# Fitting a nanobody to a Bacillus carrier domain

The target is a small carrier domain-containing protein from Bacillus, and the sequence used here may be just one domain of it.

Target sequence: MLDTNNQFIEEKITQIVREVLETNDEINKQLELSELGMDSLASINLIVELEDAFDIVFNDNELLFENFSTIENIIKQIEKLQKNKINN

The site centers on a helical stretch of the target from Ser40 to Asp52, with Ile44, Ile47 and Val48 in the middle. Met38 and Asp39 lead into it, while Asp60, Leu63, Leu64, Phe65 and Phe68 lie alongside.

The binder is a nanobody, numbered sequentially along its chain rather than by an antibody scheme.

Starting design: QVQLQESGGGLVQPGGSLRLSCAASGSISRLNLMGWYRQTPGNQRELVATILNGVYIDYADSLKGRFTISRENAENTVYLQMNSLKPEDTAIYYCKYIQATRRRRLESYWGQGTQVTVSS

Folding the sequences together gives this model.
């Protein structure tokens, strides 16, 4: 059974990714975003928008290519950071 | 404010090499992008290479393999190693610096530009 909070997080992340990539197309959440034109400039925009939207700060050890390479990986990072806030 | 200090340009023969450097100082944010663009007369600036710390490195497709961007994070200094230079690489090379501000906005800075001339 899917968590409603997880669905909200996914929709919000997907919207931000579409805005950064300037597309209205459906994006497979397992697709490498670099294949859709995600580059350094788009990525700094993405990270800033994610930090703002979720009221988080990515530490240096979290700023890794693999953490932002797909929507699925971004979802995992956001869920991890929000779960750590709640449990701690 | 951020200040950029570029160096390393000059005159070189075809087939030669140059290494550009750009050091950022001042109010440096933890999340920043550094890179290089170049410009010839009558044209817009074009991407050469950019590096976002730990996440992405980008190159213009035609330059990959000849140019290498690298970064010394502790000194906020970016380097562009340019090998096998050709006359068409003649341009003004600009350091570009982009950082996130405290208000979750991006601000950008350009260097003064350094001339690279590849000529016999």
């Amino acid at each position: 059974m899917l968590d409603t909070n997880n669905q909200f997080i996914e929709e919000k992340i997907t919207q931000i990714v579409r805005e950064v990539l300037e597309t209205n197309d459906e994006i497979n959440k397992q697709l490498e975003l670099s294949e859709l034109g995600m580059d350094s400039l788009a990525s700094i925009n993405l990270i800033v928008e994610l930090e703002d939207a979720f009221d988080i700060v990515f530490n240096d050890n979290e700023l890794l290519f693999e953490n932002f390479s797909t929507i699925e990986n971004i979802i995992k990072q956001i869920e991890k950071l929000q779960k750590n806030k709640i449990n701690n | 404010q951020v200040q950029l200090q570029e160096s390393g340009g000059g005159l070189v023969q075809p087939g030669g090499s140059l290494r550009l450097s750009c050091a950022a100082s001042g109010s440096i944010s933890r999340l920043n992008l550094m890179g290089w663009y170049r410009q010839t007369p009558g044209n817009q600036r074009e991407l050469v290479a950019t590096i976002l710390n730990g996440v992405y490195i980008d190159y213009a497709d035609s330059l990959k393999g000849r140019f290498t961007i690298s970064r010394e994070n502790a000194e906020n200094t970016v380097y562009l190693q340019m090998n096998s230079l050709k006359p068409e690489d003649t341009a003004i090379y600009y350091c570009k610096y982009i950082q996130a501000t405290r208000r979750r906005r991006l601000e950008s800075y350009w260097g003064q530009g350094t001339q690279v001339t590849v000529s016999s």

All structures and binding effects here are computed, not measured. Each candidate is compared with the baseline, the best design so far, and only an improvement is carried forward.

## CDR2 and its neighboring loops

The first candidate combines Leu33Val, Val55Ile and Arg105Val, and predicted binding is reduced. In CDR1, Val33 keeps leucine's contacts with target Ser40, Leu41 and Ile44. In CDR2, Ile55 reaches beyond target Leu63 to Leu64 and Phe68. Position 105 in CDR3 has no lasting contact either way, but its neighbor Arg104 leaves target Asp52. No single mutation can be blamed.

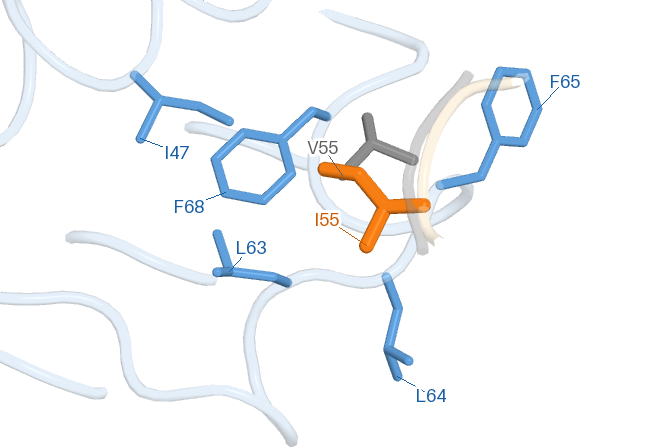
Val55Ile beside target Leu63, Leu64 and Phe68, with the old side chain in gray, the new one in orange and target residues in blue. These views use one predicted model apiece and draw its polar contacts as dashes; the description keeps to bonds found in a majority of the models.

With Asn53Arg, predicted binding is reduced. The asparagine only grazes target Leu63, whereas arginine rests against it and forms a salt bridge with target Asp60. That looks favorable, so the contacts do not explain the result.

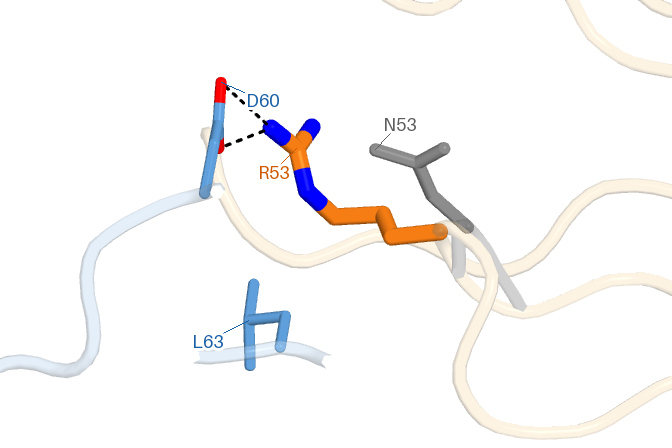
Asn53Arg with target Asp60 and Leu63.

Tyr56Met leaves predicted binding essentially unchanged. The tyrosine lies against target Met38, Asp39, Ser40, Ser43 and Phe65, with a backbone hydrogen bond to Ser40. Methionine keeps Phe65 but turns toward target Leu63, Leu64 and Phe68, apparently an even trade.

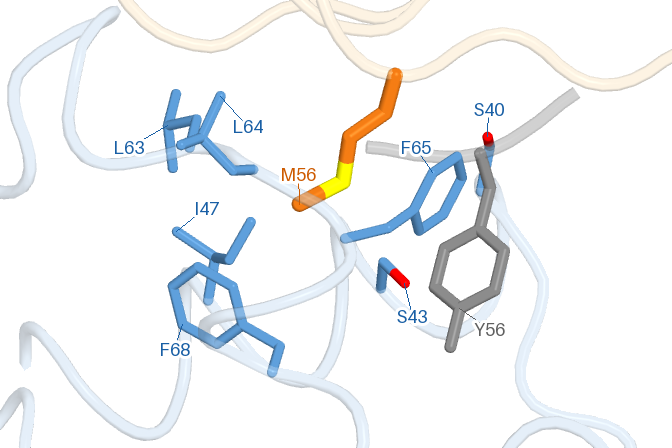
Tyr56Met with target Ser40, Ser43, Leu63, Leu64, Phe65 and Phe68.

Tyr56Glu sharply reduces predicted binding. The model no longer places the nanobody reliably, so there are no new contacts to read. A negative charge is probably unwelcome between the target's acidic Asp39 and nonpolar Phe65.

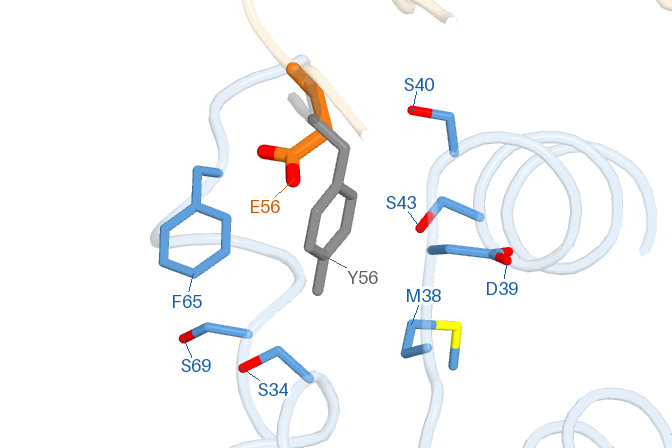
Tyr56Glu, laid onto the baseline pose, with target Met38, Asp39, Ser40, Ser43 and Phe65.

When Leu31Ile, Leu52Phe and Tyr56Phe come together, predicted binding is reduced. Ile31 keeps target Ile44 but loses Ile47, while Phe52 keeps Ile44 and trades Ser40 and Ser43 for Ile47. Phe56 retains the backbone hydrogen bond but swaps target Met38 and Asp39 for Leu63 and Leu64. All three stay hydrophobic, which suggests that shape matters too.

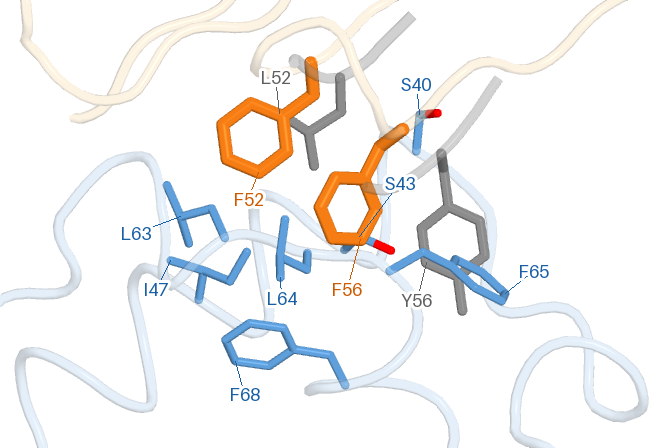
Tyr56Phe and Leu52Phe with target Ser40, Ser43, Ile47, Leu63 and Phe65.

Leu52Lys brings a large reduction in predicted binding, and no dependable pose emerges. The leucine sits against target Ser40, Ser43 and Ile44, where lysine would likely bury a charge with no acidic partner.

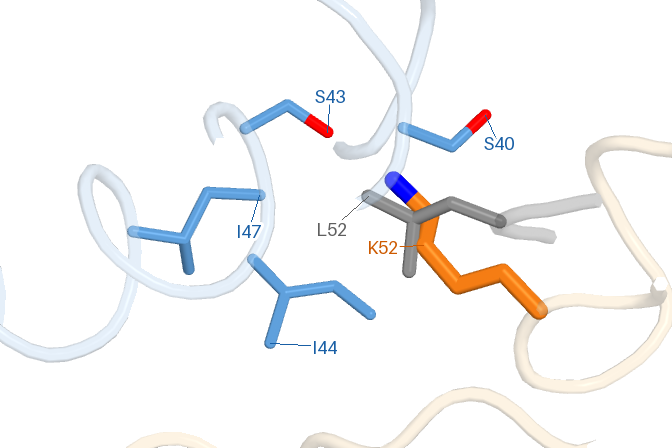
Leu52Lys with target Ser40, Ser43, Ile44 and Ile47.

## CDR2 and CDR3 along the helix

The next candidate carries Gly54Lys, Arg104Asp and Leu106Ser, and its predicted binding is reduced. Lys54 loses glycine's backbone hydrogen bond with target Phe65 and only brushes that region. Asp104 gives up target Asp52, plausibly through charge repulsion, and the small, polar Ser106 gives up target Ile44 and Asn45. Any of these losses could contribute.

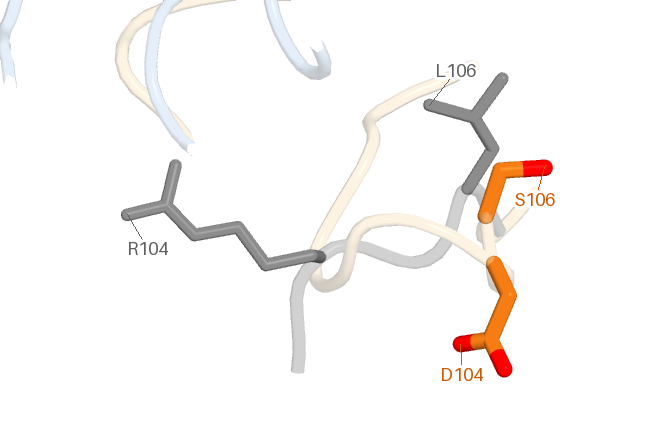
Arg104Asp and Leu106Ser, with the old binder laid onto the new pose and no target residue close enough to draw.

Leu52Val also reduces predicted binding. Valine still touches target Ser40 but no longer reaches Ser43 or Ile44. Being nonpolar seems insufficient here without leucine's length.

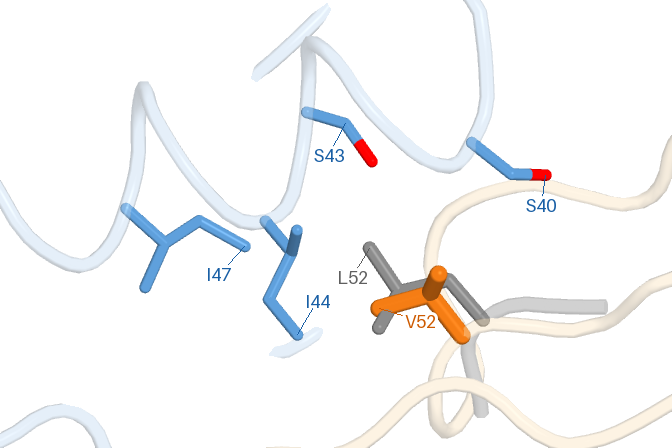
Leu52Val with target Ser40, Ser43, Ile44 and Ile47.

For Leu106Phe, predicted binding is reduced. The ring meets target Ile44 and Asn45, just as leucine does. Elsewhere, though, binder Tyr56 loses target Met38 and Asp39, and binder Arg104 loses target Asp52. The extra bulk may disturb how the nanobody sits.

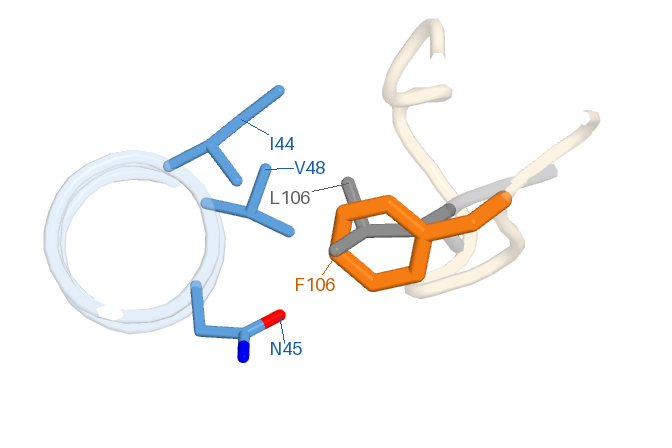
Leu106Phe with target Ile44, Asn45 and Val48.

Gly54Asn improves predicted binding and becomes the baseline. Asparagine preserves the backbone hydrogen bond with target Phe65 and adds contact with target Leu64. Binder Asn53 also settles against target Leu63, although Tyr56 loses its hydrogen bond to target Ser40. Asparagine tolerates many backbone shapes that glycine favors, which may let it add contact where lysine did not.

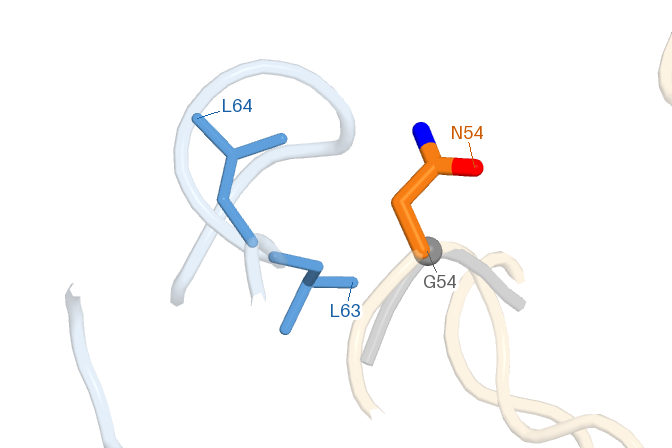
Gly54Asn with target Leu63 and Leu64.

With Leu33Ile, Asn53Arg and Tyr56Met together, predicted binding is improved, and all three join the baseline. Ile33 touches target Ser40, Leu41 and Ile44, the last of which Leu33 has lost in the Asn54 design. Arg53 exchanges target Leu63 for the salt bridge with Asp60. Met56 keeps target Asp39, Ser40 and Phe65, drops Met38 and Ser43, and restores the backbone hydrogen bond. Binder Val55 also gains target Ile47, while Thr50 and Arg103 lose polar contacts.

Neither Arg53 nor Met56 helped alone on the starting design. The gain could come from Ile33, from the combination, or from having Asn54 nearby.

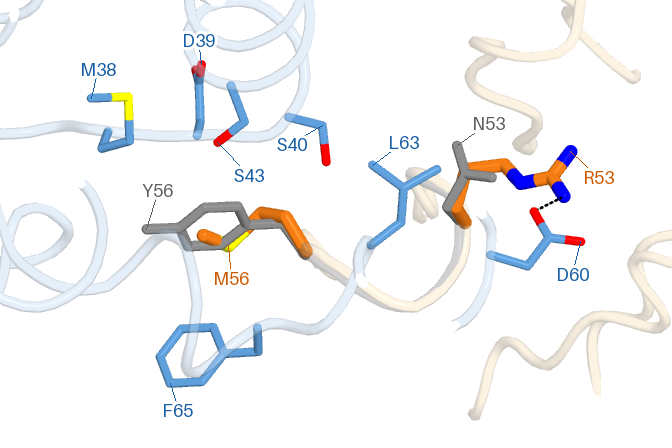
Tyr56Met and Asn53Arg with target Asp39, Ser40, Asp60, Leu63 and Phe65.

Arg104Tyr reduces predicted binding. In this baseline, the arginine lies against target Val48 and forms salt bridges with target Glu49 and Asp52. Tyrosine instead touches target Glu19, Val20 and Glu49, and binder Asp58 loses packing against target Asp39 and Ser40. This acidic end of the helix seems to prefer a positive partner.

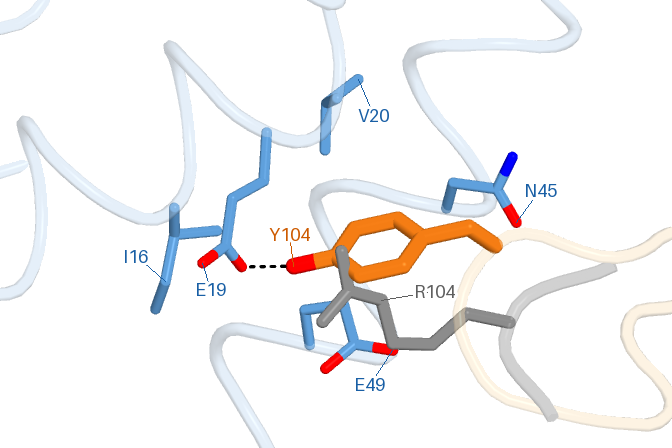
Arg104Tyr, with the old binder laid onto the new pose, near target Glu19, Val20 and Glu49.

After Met56Gly, predicted binding is greatly reduced. Glycine barely reaches target Ser40, and the contacts with target Asp39 and Phe65 disappear along with the hydrogen bond. Binder Val55 loses target Ile47 as well. The position appears to need a sizable, uncharged side chain.

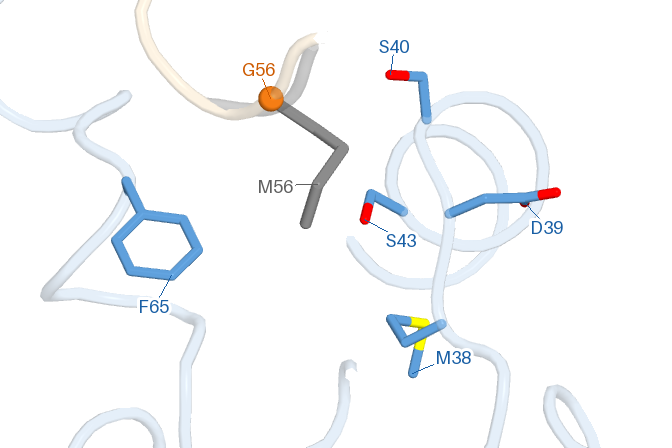
Met56Gly with target Met38, Asp39, Ser40, Ser43 and Phe65.

## CDR3 and the helix face

Leu106Val reduces predicted binding by a wide margin. Valine touches target Leu41 instead of Ile44, and the whole pose shifts. Some contacts form, but binder Ile33 loses target Leu41 and binder Leu52 loses target Ser43. Since phenylalanine also fared poorly, leucine's particular shape may help seat the nanobody.

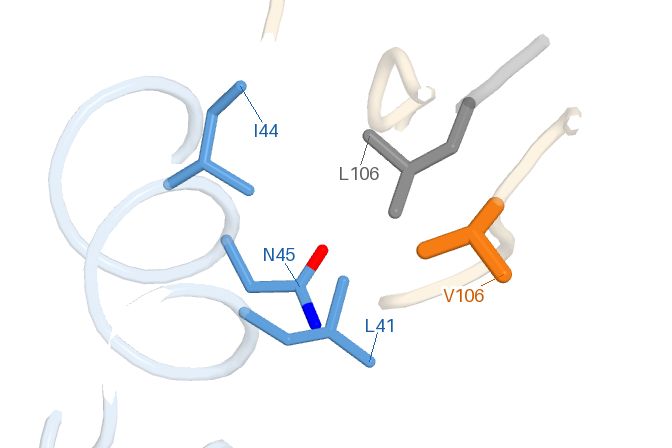
Leu106Val with target Leu41, Ile44 and Asn45.

Ala100Pro improves predicted binding and enters the baseline. Alanine only skims target Ile44 and Val48, whereas proline packs against Val48. Its ring supplies nonpolar surface and may also stiffen CDR3 in a useful shape.

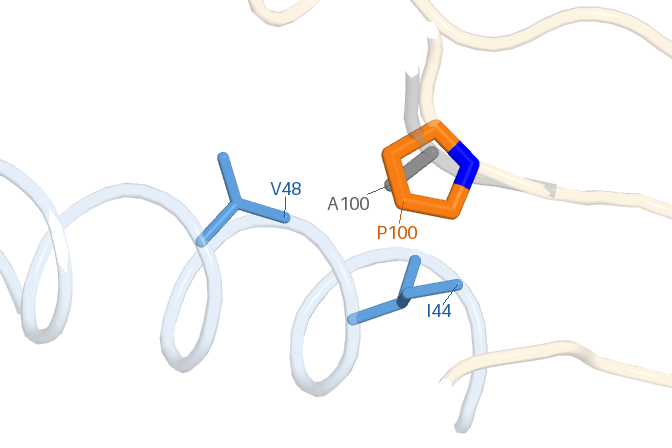
Ala100Pro with target Ile44 and Val48.

Next door, Thr101Leu gives reduced predicted binding. Neither side chain holds a steady contact with the target, so the effect is presumably indirect. Binder Ile98 and Pro100 gain packing, while Val55, Asp58 and Arg104 lose some against target Leu64, Ser40 and Val48, respectively.

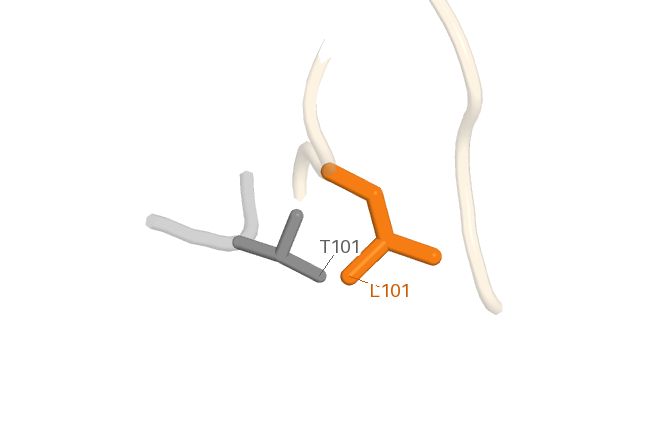
Thr101Leu, with no target residue close enough to draw.

Combining Thr101Leu with Arg105Val and Glu107Ala leaves predicted binding about unchanged, so the baseline stays. None of these positions steadily touches the target, before or after. Binder Arg104 loses target Val48 and Asp52, while Arg103 gains a salt bridge with target Glu49, which may compensate.

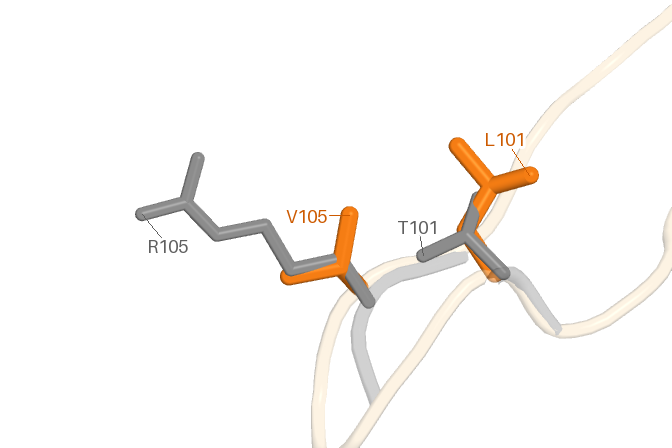
Thr101Leu and Arg105Val, with no target residue close enough to draw.

## The whole interface

The best design carries Leu33Ile, Asn53Arg, Gly54Asn, Tyr56Met and Ala100Pro. Its predicted binding is greatly improved over the start, and its interface is modelled with confidence.

Final design: QVQLQESGGGLVQPGGSLRLSCAASGSISRLNIMGWYRQTPGNQRELVATILRNVMIDYADSLKGRFTISRENAENTVYLQMNSLKPEDTAIYYCKYIQPTRRRRLESYWGQGTQVTVSS

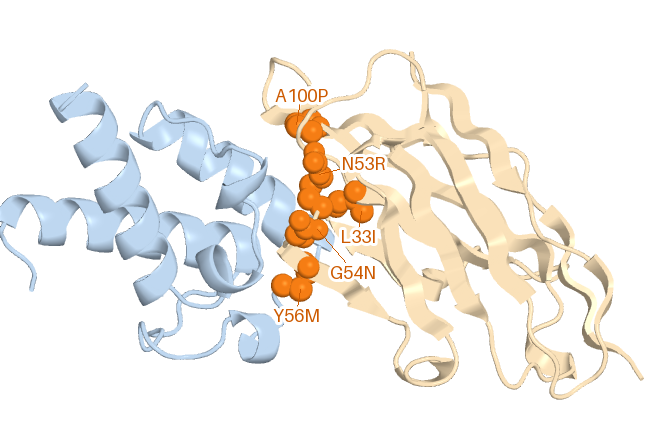
The final complex, with the target in pale blue, the binder in pale orange and the side chains that differ from the start as orange spheres.

The predictions favor a closely fitted nonpolar center. Binder Leu31, Ile33, Leu52 and Leu106 surround target Ile44, with Pro100 against target Val48. At 52 and 106, leucine is preferred over every replacement tried, smaller or larger.

In CDR2, they favor Asn54, which keeps the backbone hydrogen bond to target Phe65, and a sizable uncharged residue such as methionine or tyrosine at 56. Binder Val55 covers target Ile47, Leu63, Leu64 and Phe68, and binder Asp58 hydrogen bonds to target Ser40.

Around the rim, binder arginines meet target acids: Arg30 with Glu51, Arg53 with Asp60, and Arg104 with Glu49 and Asp52. Arg104 has the clearest support, since Arg30 is never varied and Arg53 appears in an improvement only alongside other mutations.

The predictions argue against lysine at binder position 52, glutamate or glycine at 56, shortening either Leu52 or Leu106, and giving up the positive charge at 104.